# Side-chain requirements of a nanobody interface with G/U mismatch-specific DNA glycosylase

A surface built from loops and short stretches of helix poses a mixed chemical problem, since a binder must cover nonpolar side chains without leaving nearby charges and backbone groups short of partners. The site examined here, on bacterial G/U mismatch-specific DNA glycosylase, was of this kind, with leucines and alanines lying beside arginine, tyrosine, histidine and glycine.

The target sequence was: MSGATEGLEDILAEGLSVIFCGINPGLLAKAQGHHFAGRGNRFWRTLHLAGFTAQPVSPENDRSILGYHCGLTTVVARPTARADQLTAQEFEAVAVEFEQKIARYAPRHVAFLGKVAYAGLSGQKVIEWGLQPRTFGGAAAWVLPNPSGRNLAFTLEQLVAAYRQLHRAAR

The starting nanobody (VHH) sequence was: EVQLVESGGGLVQAGGSLRLSCVASGITGGLNFAAWYRQPPGNERDWVATIAGTKTYYADSVKGRFTVSRDNAKNTLYLQMNSLEPEDTATYYCWDSDRRIWGQGTLVTVSS

Residues were numbered sequentially along each chain, without an antibody numbering scheme. A script chose the replacements, and each mutant was made from the running best and compared with it. All structures and binding outcomes were computed, and none was measured.

## The CDR3 contacts around target Gly67

What Ser97Asp did to predicted binding was weaken it. In the starting design, Ser97 of CDR3 lay against target Gly67 and hydrogen-bonded to the backbone of target Gly67 and His69. The mutant could not be placed reliably, but a plausible cause was that aspartate brought a charge to this backbone while lacking the hydroxyl that lets serine donate a hydrogen bond.

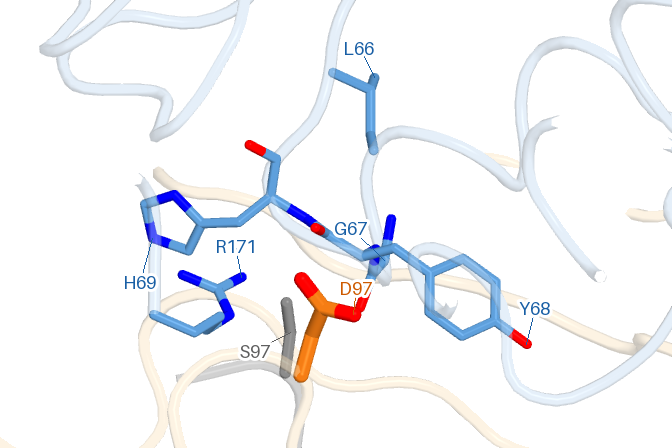
Ser97Asp is overlaid on the earlier pose near target Gly67, Tyr68 and His69, with the old side chain gray, the new one orange and target residues blue. The close-ups each come from a single predicted structure, whose polar contacts are dashed; the text follows the consensus of the predictions, so the two can differ.

When the binder took on Trp95Lys, the result was a loss of predicted binding. Trp95, also in CDR3, had rested against target Tyr68 and hydrogen-bonded to the backbone of target Gly67. No dependable pose emerged for lysine, whose flexible, charged chain probably substituted poorly for a flat indole ring.

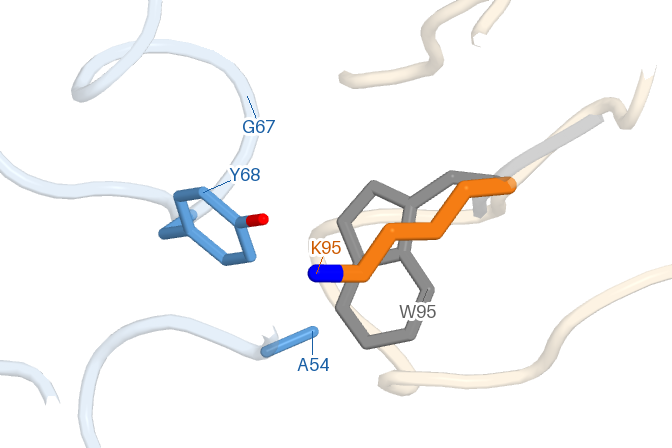
Trp95Lys is overlaid on the earlier pose beside target Ala54, Gly67 and Tyr68.

## CDR1 and CDR2 against the target leucines

Phe33Thr was a downgrade to modelled binding. Phe33 of CDR1 had covered target Ala13, Leu16 and His69, bridging two segments of the chain. The mutant's position was uncertain, although threonine was presumably too short to span that patch.

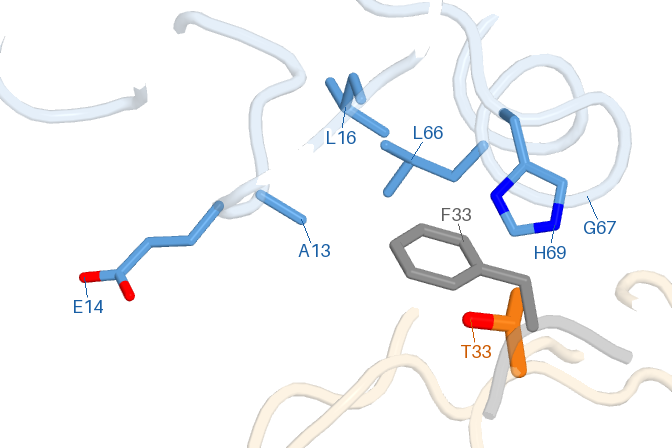
Phe33Thr is shown with target Ala13, Leu16, Leu66 and His69.

The effect of Thr50His was to weaken computed binding. Thr50 of CDR2 had been in contact with target Leu66. The larger imidazole may have crowded this spot, but there was no trustworthy pose to confirm it, and the starting design remained the running best.

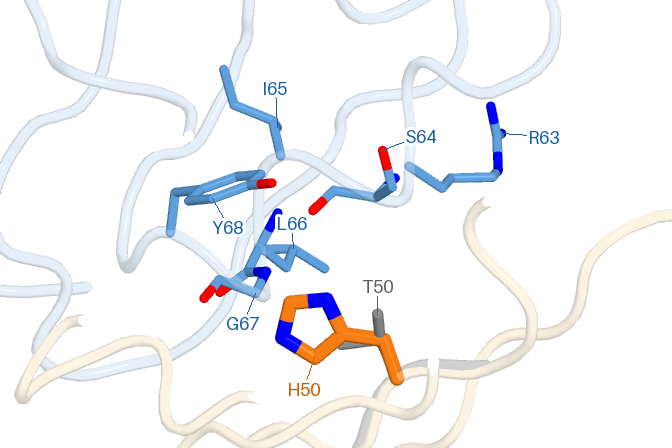
Thr50His is overlaid on the earlier pose along target Arg63 to Tyr68.

With Tyr57Leu, the result was a large improvement in predicted binding, and this mutant became the running best. Leucine at this CDR2 position touched target Arg63 and Leu66, just as tyrosine had. Elsewhere, binder Lys55 gained a hydrogen bond to the backbone of target Leu12, and binder Asp60 formed a salt bridge with target Arg63. Packing was lost between binder Thr50 and target Leu66, and between binder Ser97 and target Gly67. The smaller side chain may have let the binder settle differently, bringing neighbouring polar groups within reach of the target.

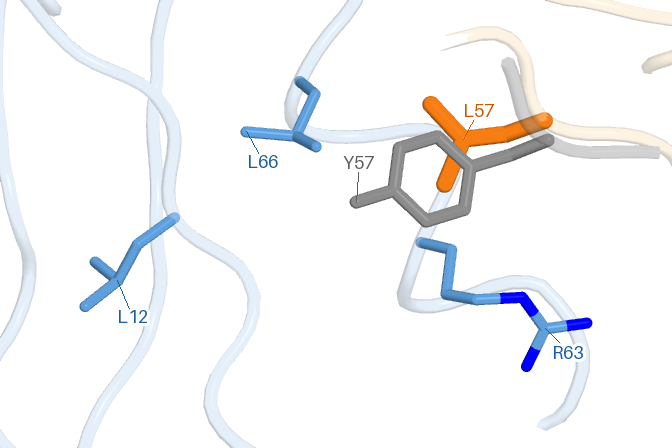
Tyr57Leu is shown with target Leu12, Arg63 and Leu66.

Gly53Asn could be regarded as roughly neutral for predicted binding, and it was not retained. Gly53 of CDR2 had no persistent contact, whereas asparagine hydrogen-bonded to the backbone of target Glu14. The new bond may have done little more than repay the cost of displacing water.

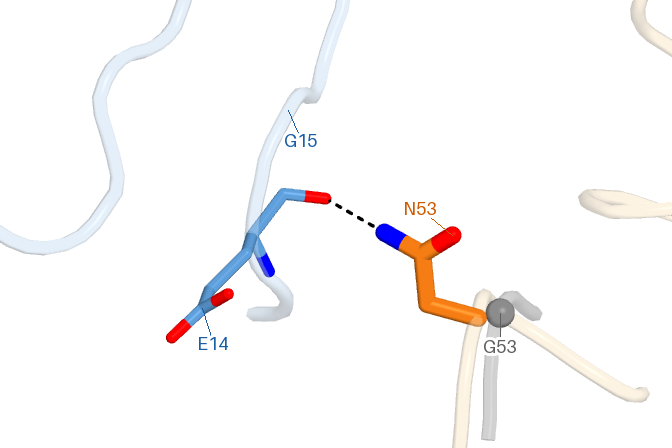
Gly53Asn is shown with target Glu14 and Gly15.

## CDR3 packing around target Tyr68

What Trp95Ile did to modelled binding was weaken it severely. Isoleucine kept the position hydrophobic, but offered neither a broad ring for target Tyr68 nor a side-chain donor for target Gly67, and no reliable pose was found. Together with the lysine mutant, this suggested a need for the indole's shape, its hydrogen bonding, or both.

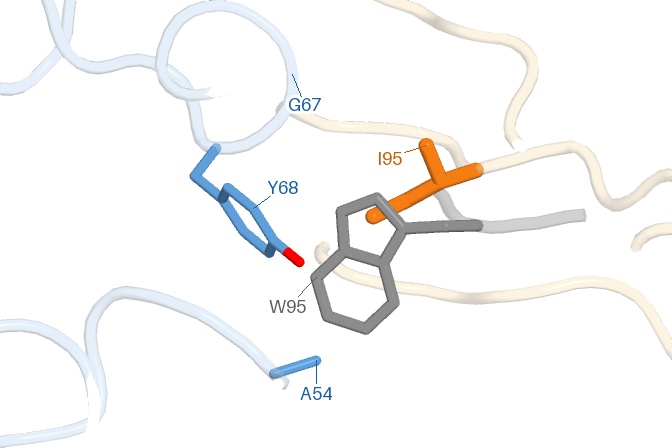
Trp95Ile is shown with target Ala54, Gly67 and Tyr68.

When the binder took on Ser97Thr, predicted binding improved, and the replacement was carried forward with Tyr57Leu. Serine had hydrogen-bonded to the backbone of target Gly67 and lain against target Tyr68. Threonine preserved both contacts and added packing with target Gly67 and His69, while binder Arg100 gained a hydrogen bond to the backbone of target Phe52. Unlike aspartate, threonine retained a neutral hydroxyl, and its extra methyl group probably filled spare room.

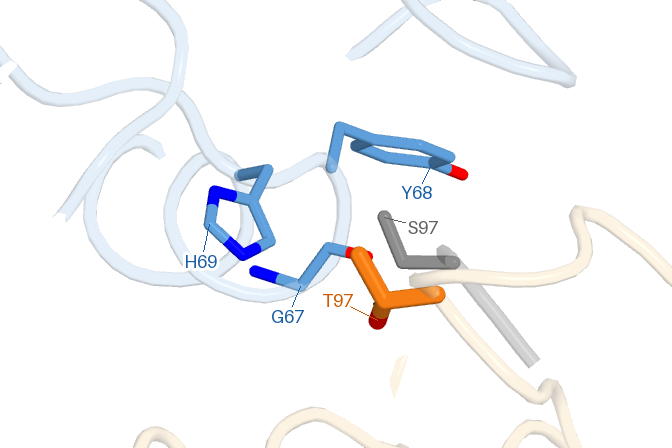
Ser97Thr is shown with target Gly67, Tyr68 and His69.

## CDR2 along target Arg63 and Leu66

Thr50Ser amounted to a major downgrade in computed binding. In the running best, threonine only grazed target Ser64, Leu66 and Gly67, and serine made similarly faint contact with target Leu66, Gly67 and His69. These local contacts did not explain so large a loss. Further away, binder Phe33 lost its packing with target Leu16, binder Trp47 its packing with target Arg63, and binder Arg45 its backbone hydrogen bond to target Gln55, although binder Arg100 gained a hydrogen bond to target His167. The threonine methyl may therefore have helped to seat the wider interface.

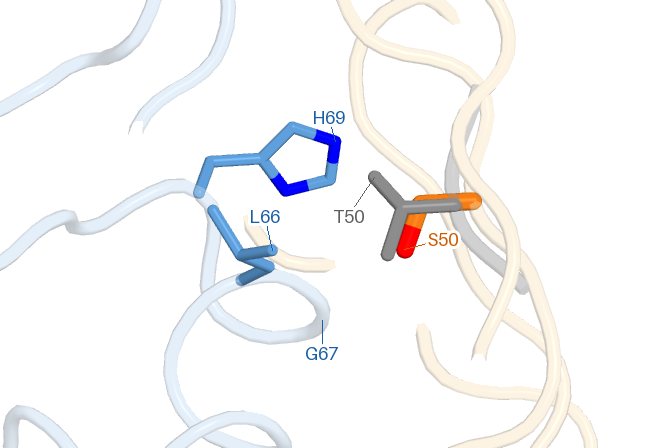
Thr50Ser is shown near target Leu66, Gly67 and His69, with the old binder overlaid on the new pose.

The effect of Leu57Glu was to strengthen predicted binding, giving a new running best that retained Thr97. Glutamate gave up leucine's contact with target Leu66, but still lay along target Arg63 and now formed a salt bridge with it. Binder Thr50 regained its packing with target Leu66. The target arginine lost its salt bridge with binder Asp60 and a backbone hydrogen bond with binder Tyr58, but was also no longer close to the like charge of binder Lys63. Direct charge pairing and reduced repulsion apparently outweighed the losses.

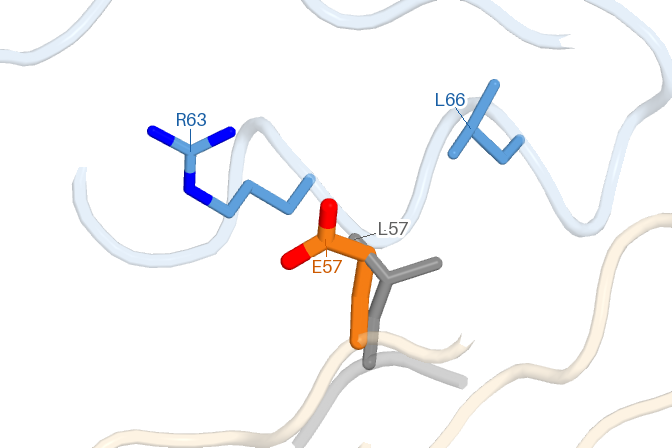
Leu57Glu is shown with target Arg63 and Leu66.

With Thr50Trp, the result was a large loss of modelled binding. Threonine had fitted against target Leu66, whereas the tryptophan mutant yielded no credible pose, perhaps because the ring could not be accommodated. Since histidine and serine had also fared worse, the position appeared to tolerate only a narrow range of size and shape.

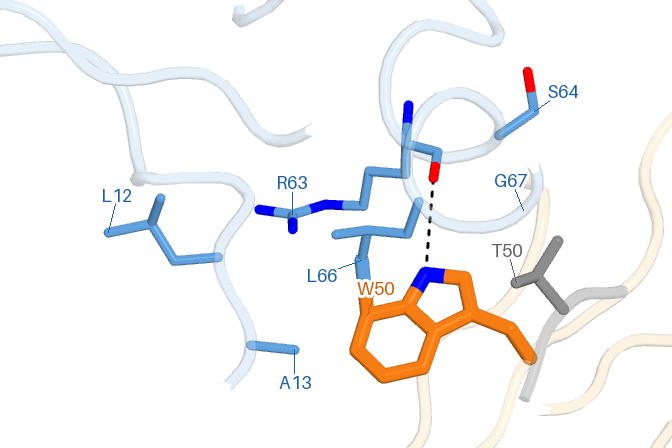
Thr50Trp is shown with target Leu12, Ala13, Arg63 and Leu66.

## The target loop from Leu12 to Leu16

Phe33Thr, repeated on the current running best, was again a downgrade to predicted binding. This time a pose was obtained, in which threonine touched target Gly67 and His69 but lacked phenylalanine's contacts with target Ala13 and Leu16. Target Leu66 also gained packing from binder Lys55 and lost it from binder Ala52. This supported the inference that a large side chain was needed to reach the loop's nonpolar residues.

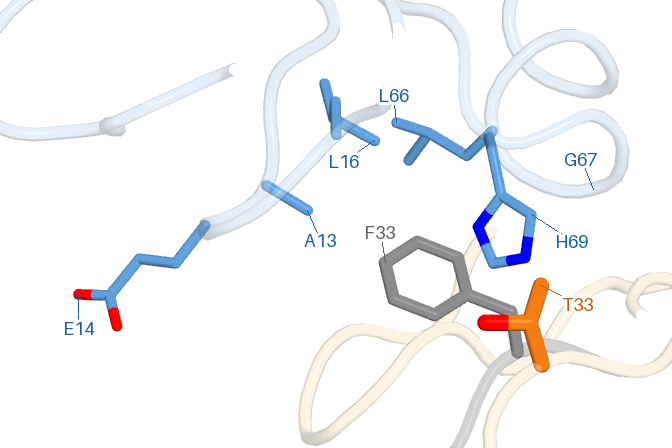
Phe33Thr is shown with target Ala13, Leu16, Gly67 and His69.

What Lys55Leu did to computed binding was weaken it greatly. Lys55 of CDR2 had hydrogen-bonded to the backbone of target Leu12, a role that a leucine side chain could not fill. Loss of that bond was a likely contributor, although the mutant's placement was too uncertain to tell.

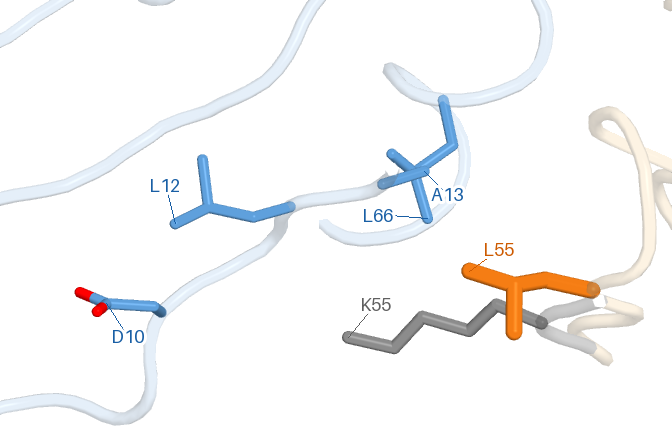
Lys55Leu is shown with target Asp10, Leu12, Ala13 and Leu66.

## The charged residues of CDR3

When the binder took on Arg100Gly, the result was a loss of predicted binding. Arginine had hydrogen-bonded to the backbone of target Gly51 and Phe52, whereas glycine made no lasting contact. New packing between binder Lys55 and target Leu66 evidently did not compensate.

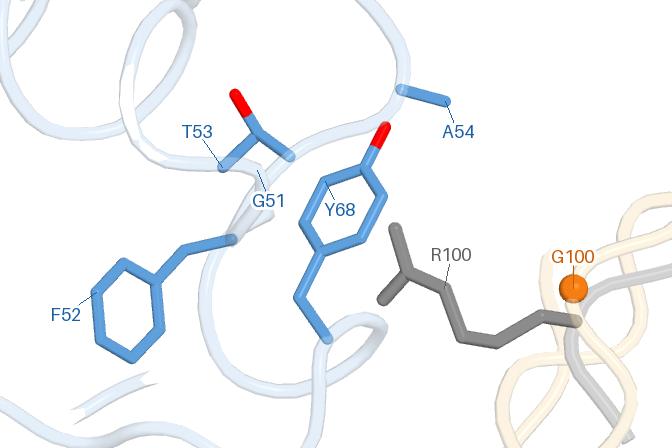
Arg100Gly is shown with target Gly51 to Ala54 and Tyr68.

Asp98Gly could be considered essentially neutral for modelled binding, and the running best was unchanged. Aspartate had hydrogen-bonded to target His69, which glycine only brushed. As with the bond gained at binder position 53, this hydrogen bond seemed to carry little net value.

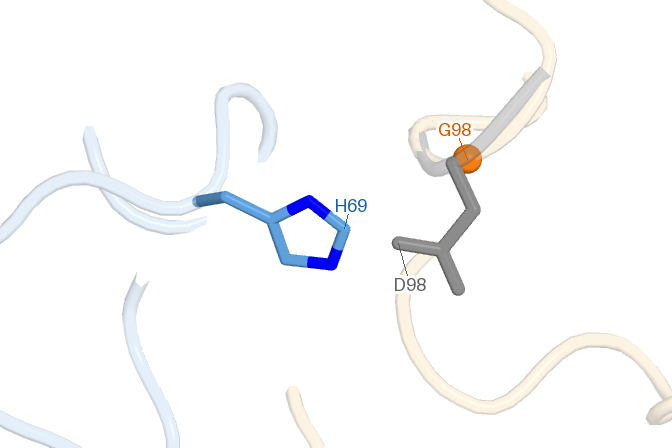
Asp98Gly is shown with target His69.

## The interface as a whole

The best design overall was Tyr57Glu + Ser97Thr, with the glutamate reached by way of leucine. It was predicted to bind far better than the starting design, and its interface was modelled with confidence.

Its sequence was: EVQLVESGGGLVQAGGSLRLSCVASGITGGLNFAAWYRQPPGNERDWVATIAGTKTEYADSVKGRFTVSRDNAKNTLYLQMNSLEPEDTATYYCWDTDRRIWGQGTLVTVSS

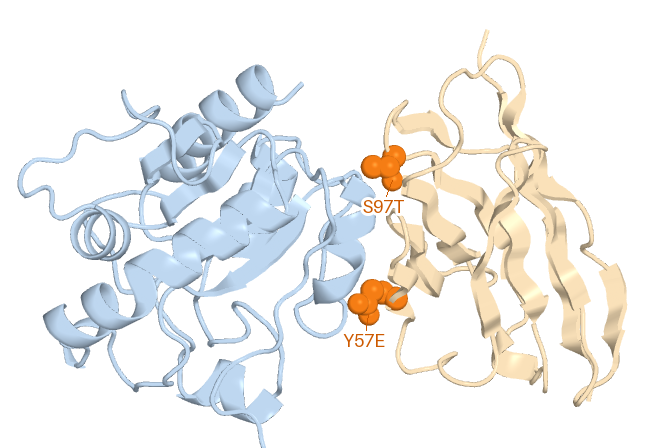
The whole final complex is shown with the target pale blue, the binder pale orange and the side chains changed by Tyr57Glu + Ser97Thr as orange spheres.

The predictions favored a binder that combined aromatic packing with hydrogen bonds to the target backbone. Binder Phe33 covered target Ala13, Leu16 and His69, while binder Trp95 lay against target Ala54 and Tyr68 and bonded to target Gly67. Threonine was preferred both at binder position 50, against target Leu66, and at position 97, along target Gly67 to His69. The long donor side chains of binder Lys55 and Arg100 reached the backbone of two target loops. At binder position 57, leucine was much preferred to tyrosine, and glutamate paired with target Arg63 was better still. Framework residues Tyr37, Arg45 and Trp47 also made contacts, but were never varied.

The predictions disfavored replacing either Phe33 or Trp95 with the nonaromatic residues tried, shrinking or enlarging Thr50, placing aspartate at position 97, and removing the donors at positions 55 and 100. Adding a hydrogen bond at binder position 53 or removing one at position 98 made little difference, so a hydrogen bond alone was no guarantee of better predicted binding.